Interviewer: How does a small protein hold on to a surface that mixes strand backbone, which needs hydrogen-bond partners, with greasy side chains and scattered charges? That is the problem posed by this aldo/keto reductase from Bacillales.

The target sequence, possibly just one domain, is: MSLKDTITLANGVEMPRVGFGVWQVKDGEEAVNSVKWALETGYISIDTAAAYKNEAGVGKAIKESGINREDLFVTTKLWNSEQGYESTLKAFDASLDKLGLDYVDLYLIHWPVEGKTQDTWRAFEKLYKDKKSTCDRCL

The starting minibinder, 89 residues long, is: DFSRIKWLQVYGESYDEDGRERLVEVDFHFNGDRLEAVLIDDDGRVADRAEAENVEDLAVEFDVNERTGRVESVTVTVNGREYRLTLPQ

Predicted structure:
């Protein structure tokens, strides 16, 4: 299995089978170094989340790598407290800002919050229509 | 070399009863040379897990039922030893 192997999703998106996750990696120097190492090693999928509190370091590493954005697959996740229509849109913009990106390849619900899932999905659909993200599933 | 890795995820393609594409995921959490593999079903629920030590080599195979296209289990191989993670009914 190559680090560049993909699964073709139902919507035609090519998602790498292997993702490098940064859960429990501290923001700043650790996150930057960890992600730079992964990119140099050949990982093309980077998985972070708002709750990991390291999106800024992830974004810095991606920017400093010099790798074409279209060759990378970047995932982040919406935290529980931000679910709902307007709050999701604001949280997404904050995540993009920290990452320093114009879009993410995949945006996930980290943990579904009862009673807010429909409004959160409405926000995901808008983000998808605006070509700012792809949403695969609720987690 | 896994010393620089805390987390990896590996996706497998599965199909539901209606023939729709679903994703099955194995998350690998590394703590030093220890590994926990967590199988997550197509609804995002933890279905199974396994632990290993002294991880030097890691391979993953999604065990697909050829008739239905459904992933029924995942074989994780650590240093040549196989761990079978199963999806519940």
């Amino acid at each position: 299995m190559s680090l560049k192997d993909t699964i073709t999703l139902a919507n035609g998106v090519e998602m790498p089978r292997v993702g490098f996750g940064v859960w429990q990696v501290k923001d700043g120097e650790e996150a930057v170094n960890s992600v730079k190492w992964a990119l140099e090693t050949g990982y093309i999928s980077i998985d972070t989340a708002a709750a990991y509190k390291n999106e800024a370091g992830v974004g810095k590493a991606i920017k400093e790598s010099g790798i074409n954005r279209e060759d990378l697959f970047v995932t982040t996740k919406l935290w529980n407290s931000e679910q709902g229509y307007e709050s999701t849109l604001k949280a997404f913009d904050a995540s993009l800002d920290k990452l320093g990106l114009d879009y993410v390849d995949l945006y996930l619900i980290h943990w579904p919050v009862e009673g807010k899932t429909q409004d959160t999905w409405r926000a995901f659909e808008k983000l998808y229509k605006d070509k700012k993200s792809t949403c695969d599933r609720c987690l | 070399d896994f010393s620089r890795i805390k987390w990896l995820q590996v996706y497998g393609e599965s199909y539901d009863e209606d023939g729709r594409e679903r994703l099955v995921e194995v998350d690998f959490h590394f703590n030093g040379d220890r590994l926990e593999a967590v199988l997550i079903d197509d609804d995002g629920r933890v279905a199974d897990r396994a632990e290993a030590e002294n991880v030097e080599d890691l391979a993953v195979e999604f065990d697909v039922n050829e008739r239905t296209g459904r992933v029924e289990s995942v074989t994780v191989t650590v240093n040549g030893r196989e761990y079978r993670l199963t999806l519940p009914q």

Designer: Every structure and every change in binding here is computed rather than measured. The binder's first strand pairs with the target backbone, its W7, Q9 and Y11 hydrogen-bonding to target G21, G19 and R17. The preceding loop lies against target F20 and W37, while the second strand meets target I7, L9, A10 and M15. Each step makes substitutions in the parent sequence, meaning the best binder so far.

Interviewer: Compare the F62Y variant with the parent sequence. Which binds more tightly?

Designer: Neither; they are predicted to be about equivalent. Binder F62, in the fifth strand, only grazes target R17, and tyrosine makes no lasting contact. The added hydroxyl apparently finds no partner on the target, and F62 stays.

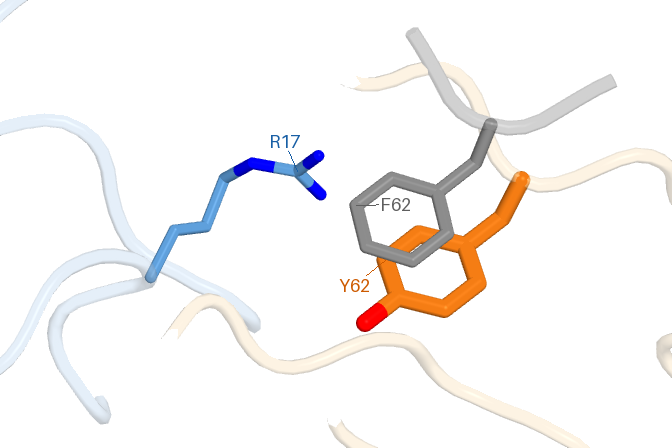
F62Y near target R17, with the old side chain gray, the new one orange and target residues blue. Here and below, any dashes link polar atoms that lie close in one sampled model; the discussion ignores those that don't recur across predictions.

Interviewer: What happens to binding with R4V?

Designer: It is predicted to get much weaker. Binder R4 rests against target W37 from the loop before the first strand, and the valine variant cannot be placed with confidence. Arginine's long chain and flat, charged tip suit an aromatic face, which a short, branched valine probably cannot cover.

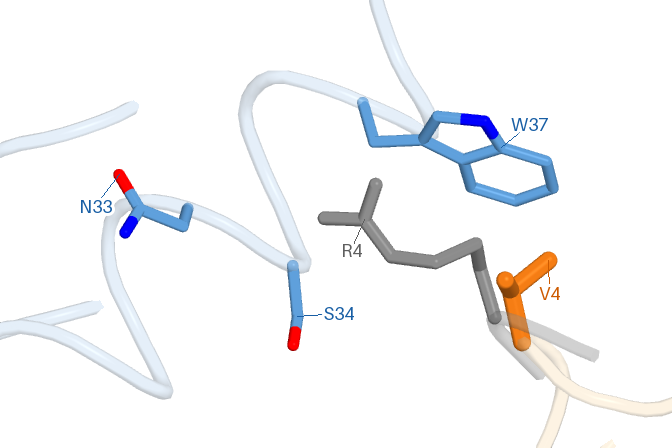
R4V with target N33, S34 and W37.

Interviewer: Is L8K/E21V beneficial, detrimental or neutral?

Designer: Detrimental, by prediction. In the parent sequence, L8 nestles against target F20 and Y43, while E21, on the second strand, touches target L9 and hydrogen-bonds to the backbone of target A10. The variant has no reliable pose. Lysine would bring charge to an aromatic patch, and valine's side chain cannot hydrogen-bond, so either could be responsible.

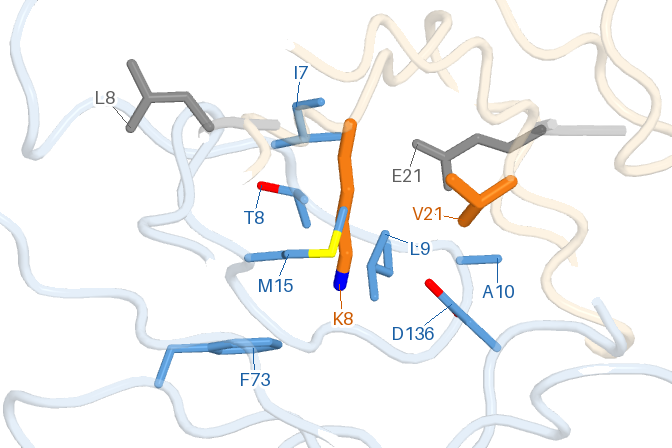
L8K/E21V laid onto the parent's pose, with target I7, T8, L9, A10 and M15.

Interviewer: Which binds more tightly, V10D or the parent sequence?

Designer: The parent sequence is expected to. Binder V10, in the first strand, lies against target M1; with aspartate, the binder's placement is uncertain. Aspartate is a poor strand former and a poor partner for methionine's nonpolar chain, and both may matter.

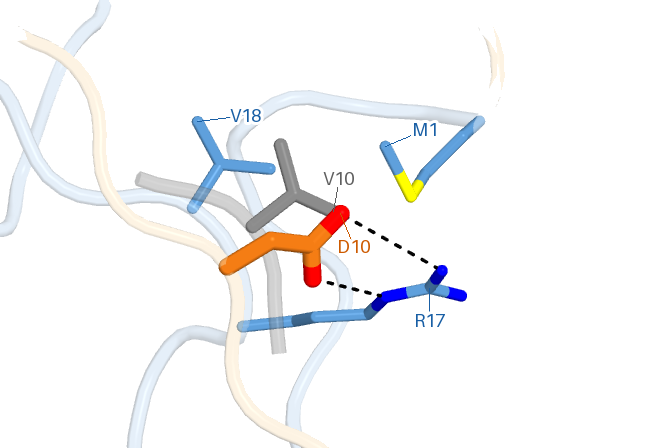
V10D with target M1, R17 and V18.

Interviewer: What happens if we go with E25D?

Designer: Predicted binding is roughly unchanged. Neither acid holds a steady target contact from this second-strand position. Binder Q9 does lose its packing against target G19 and D47 and its hydrogen bond to the latter, which suggests that those contacts contribute little. E25 is retained.

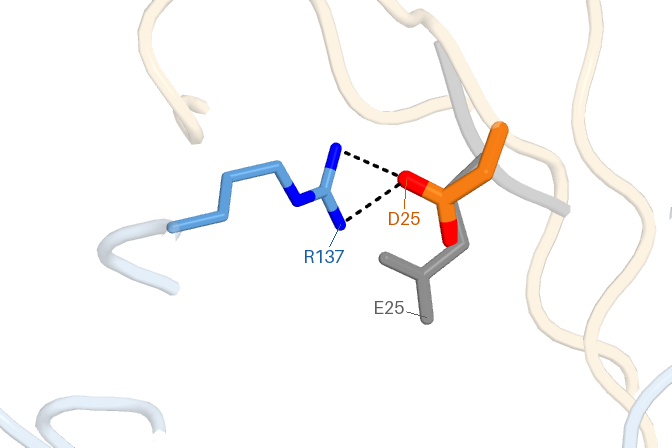
E25D with target R137.

Interviewer: Choose a label for I40E/D42S: beneficial, detrimental or neutral.

Designer: Neutral, as computed. Binder positions 40, in the third strand, and 42, in a loop, have no stable contact with the target before or after. That is probably why moving a negative charge between them matters little. Neither substitution is kept.

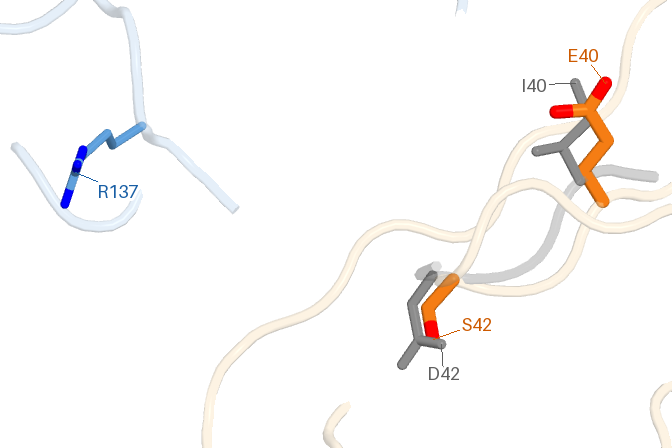
I40E/D42S with target R137.

Interviewer: Set Y11R/V60S against the parent sequence. Which holds the target better?

Designer: The parent sequence, by a wide predicted margin. Binder Y11 leans on target M15 and pairs its backbone with target R17, while binder V60, in the fifth strand, just brushes target M1. No trustworthy arrangement emerges for the variant. Replacing the ring with a charged chain may spoil the packing, and serine may weaken its own strand, but the effects cannot be separated.

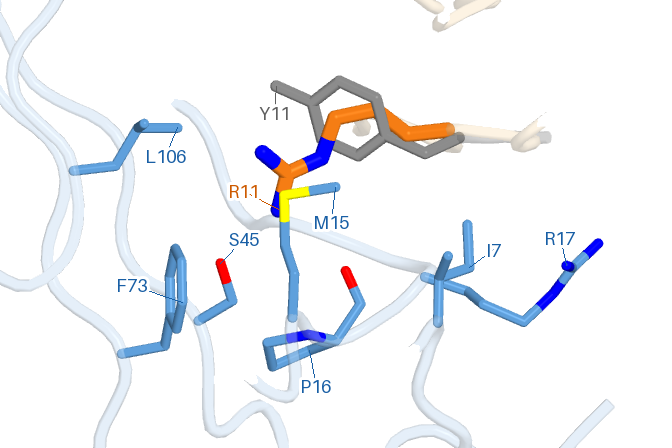
Y11R, from Y11R/V60S laid onto the parent's pose, with target I7, M15, P16 and R17.

Interviewer: What does L8M do to binding?

Designer: It weakens it, in the prediction. Leucine's seat against target F20 and Y43 gives way to an uncertain pose. Since methionine is also hydrophobic, the inference is that this patch prefers leucine's compact, branched shape to a longer, more flexible chain.

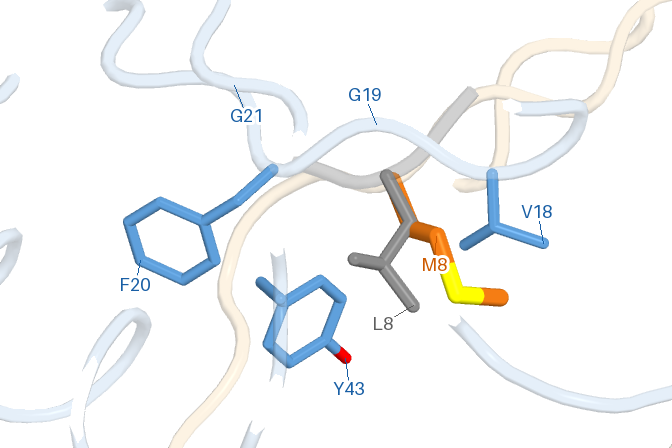
L8M with target V18, G19, F20, G21 and Y43.

Interviewer: How would you label E13Q?

Designer: Neutral, by prediction. Both side chains touch target I7 from the first strand, and glutamine adds a hydrogen bond to the backbone of target T8. Elsewhere, binder E21 gains packing against target A10, while binder Q9 and L23 lose theirs against target G19 and I7, respectively. The gains and losses may cancel, and E13 stays.

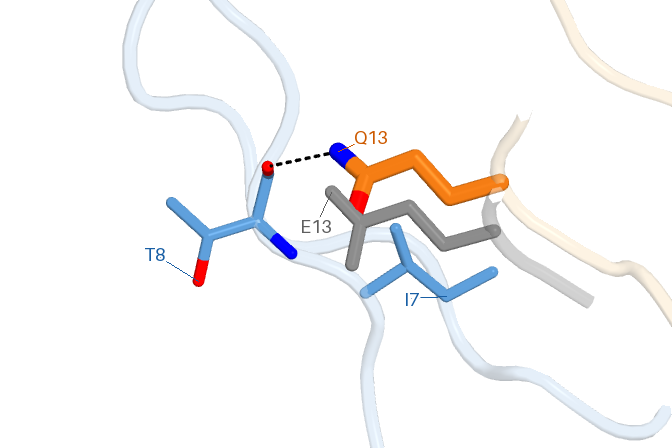
E13Q with target I7 and T8.

Interviewer: Compare E21Q with the parent sequence. Which binds more tightly?

Designer: The E21Q variant, and the predicted gain is large. Glutamate touches target L9 and hydrogen-bonds to the backbone of target A10, whereas glutamine bonds to the backbone of both T8 and A10 on the target. A carboxylate only accepts hydrogen bonds, but an amide of the same reach also donates them, which probably suits a stretch offering both carbonyl and NH groups. A neutral group also costs less to pull out of water. This variant becomes the parent sequence.

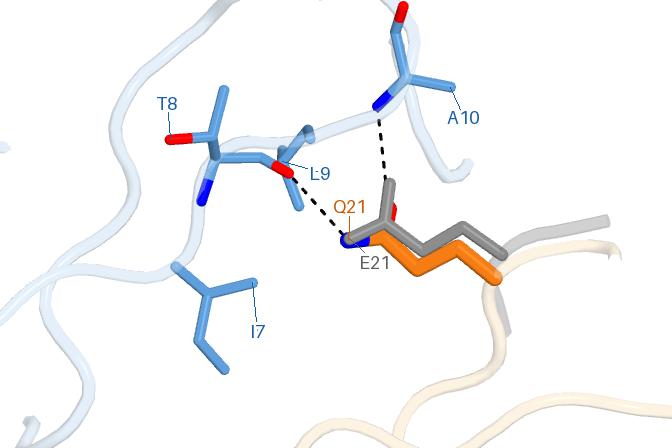
E21Q with target I7, T8, L9 and A10.

Interviewer: What happens with Q21D/F62G?

Designer: Modelled binding gets much weaker. Binder Q21 supplies those backbone bonds to target T8 and A10, and binder F62 skims target R17; without them, the complex is poorly defined. Aspartate is shorter than glutamine and cannot donate, while glycine may destabilize the fifth strand. Either or both could explain the loss.

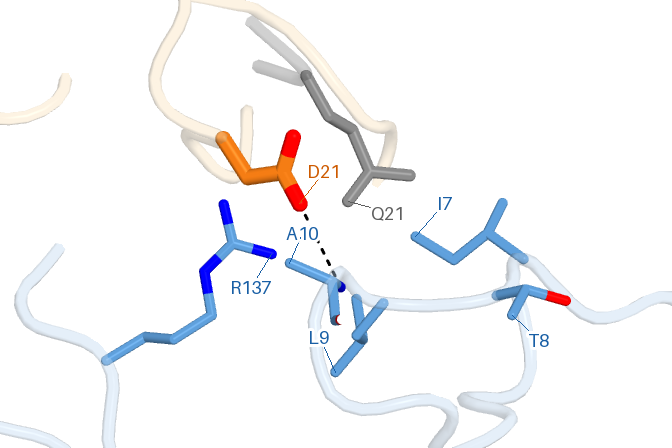
Q21D, from Q21D/F62G, with target I7, T8, L9, A10 and R137.

Interviewer: Is W7Q beneficial, detrimental or neutral?

Designer: Beneficial, as predicted. Binder W7 sits against target G21 and W23. Glutamine keeps the backbone pairing and packing with target G21, and exchanges the ring contact for hydrogen bonds to the backbone of target V22 and W23. Binder H29 now meets target W23 as well. Satisfying the backbone here seems worth more than tryptophan's bulk, and W7Q joins the parent sequence.

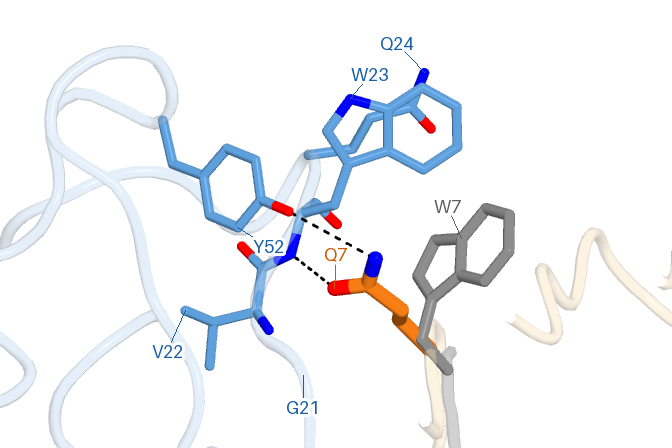
W7Q with target G21, V22, W23, Q24 and Y52.

Interviewer: Between Q21R and the parent sequence, which is the tighter binder?

Designer: The parent sequence is predicted to be far tighter. Its Q21 bonds to the backbone of target T8 and A10 and by now also rests on target L9. Arginine keeps only the bond to target T8. It is longer, charged and unable to accept a hydrogen bond at its tip, so it probably cannot bridge this backbone as the amide does.

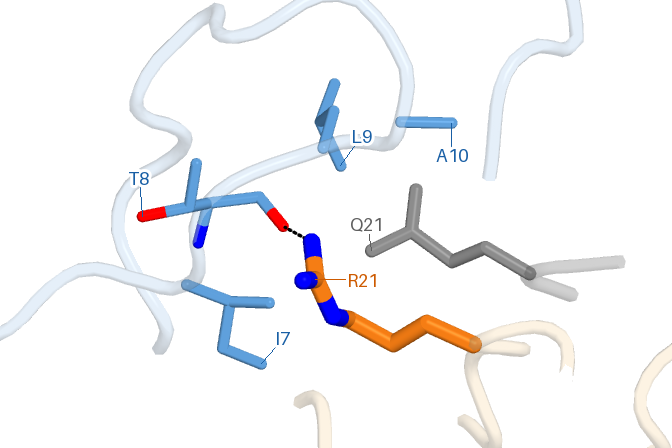
Q21R with target I7, T8, L9 and A10.

Interviewer: What happens to binding with E25R/R45F?

Designer: It is predicted to improve. Binder R45, in a loop, has no steady partner, whereas phenylalanine settles against target P112, and aromatic rings generally stack well on proline. Binder position 25 stays marginal, grazing target R137 as glutamate and target K77 and L108 as arginine. Binder I40 also gains contact with target W111, though binder R22 comes near the like charge of target R137. The added nonpolar packing is a plausible cause, but neither substitution is tested alone. Both are carried forward.

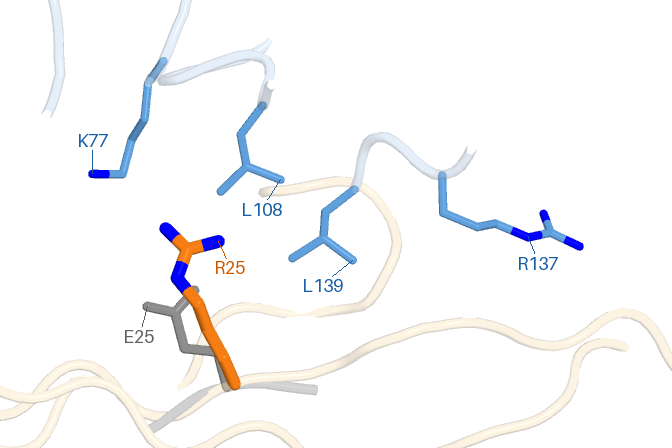
E25R, from E25R/R45F, with target K77, L108, R137 and L139.

Interviewer: Which label fits R20Q?

Designer: Neutral, in the prediction. Binder R20, on the second strand, has no persistent target contact, and glutamine scarcely reaches target L139. The position seems peripheral, and R20 remains.

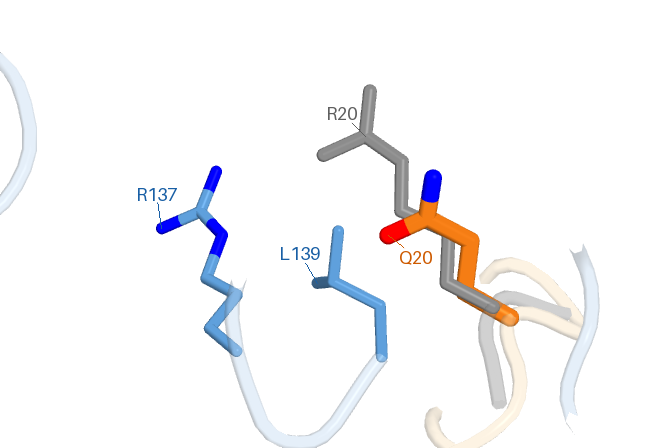
R20Q with target R137 and L139.

Interviewer: Does V46I or the parent sequence bind more tightly?

Designer: Neither; their computed binding looks equivalent. Valine and isoleucine both lie against target W111 from a binder loop, so the extra carbon apparently adds little. V46 stays.

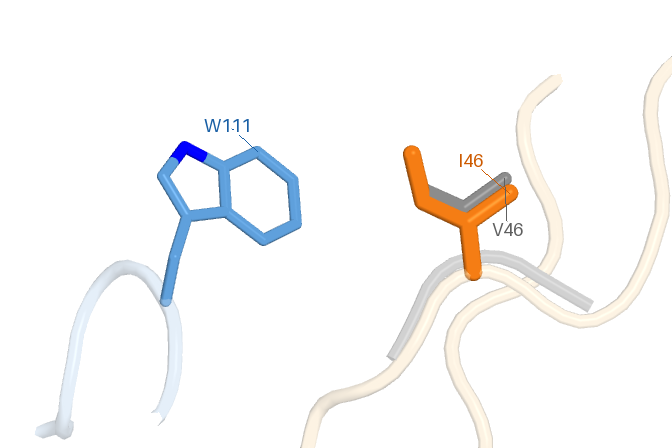
V46I with target W111.

Interviewer: What happens if we go with F45Y?

Designer: Nothing much; predicted binding is about the same. Either ring rests on target P112, suggesting that the aromatic face makes the contact and the hydroxyl is merely tolerated. The parent sequence keeps F45.

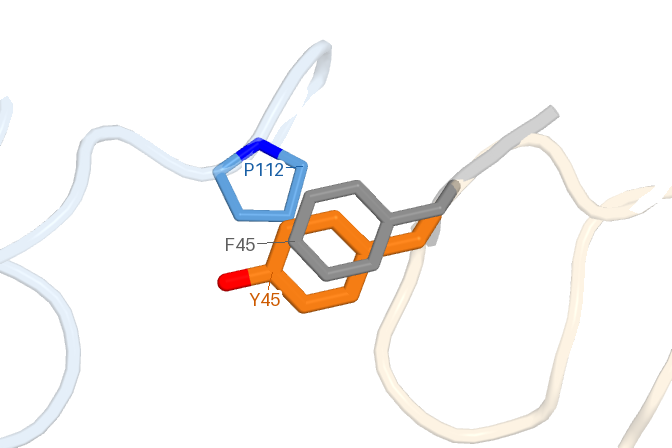
F45Y with target P112.

Interviewer: Which design comes out best overall?

Designer: The one carrying W7Q/E21Q/E25R/R45F. It is predicted to bind far better than the starting design, and its interface is modelled with confidence. In that complex, binder Q7 lies against target G21 and W23, and hydrogen-bonds to target Y52 and the backbone of target W23.

Its sequence is: DFSRIKQLQVYGESYDEDGRQRLVRVDFHFNGDRLEAVLIDDDGFVADRAEAENVEDLAVEFDVNERTGRVESVTVTVNGREYRLTLPQ

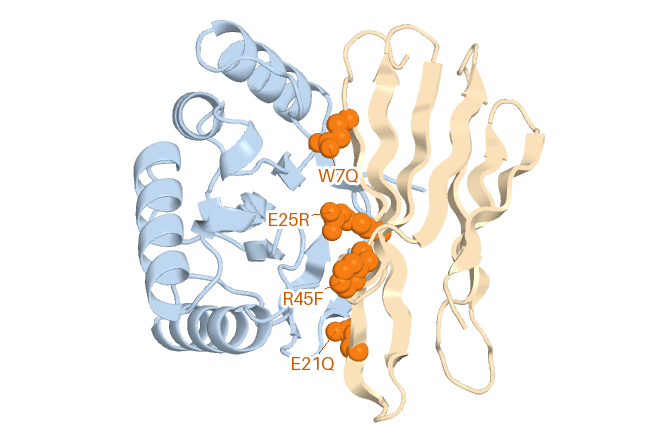
The whole final complex, with the target pale blue, the binder pale orange and the side chains of W7Q/E21Q/E25R/R45F as orange spheres.

Interviewer: So what does this target want from a binder?

Designer: The predictions favor a strand that pairs with the target backbone through binder positions 7, 9 and 11, supported by well-fitted packing. That means leucine at 8 against target F20 and Y43, valine at 10 against target M1, probably tyrosine at 11 against target M15, and arginine at 4 across target W37. Where more target backbone is available, they favor glutamine, at binder position 7 and especially at 21. They also favor arginine at 25 together with an aromatic ring at 45 beside target P112, while either valine or isoleucine at 46 suits target W111.

They argue against valine at binder position 4, methionine at 8, aspartate at 10 and a charged side chain at 21. Lysine at 8 and arginine at 11 are suspect too, as are serine at 60 and glycine at 62, though each appears only alongside another substitution.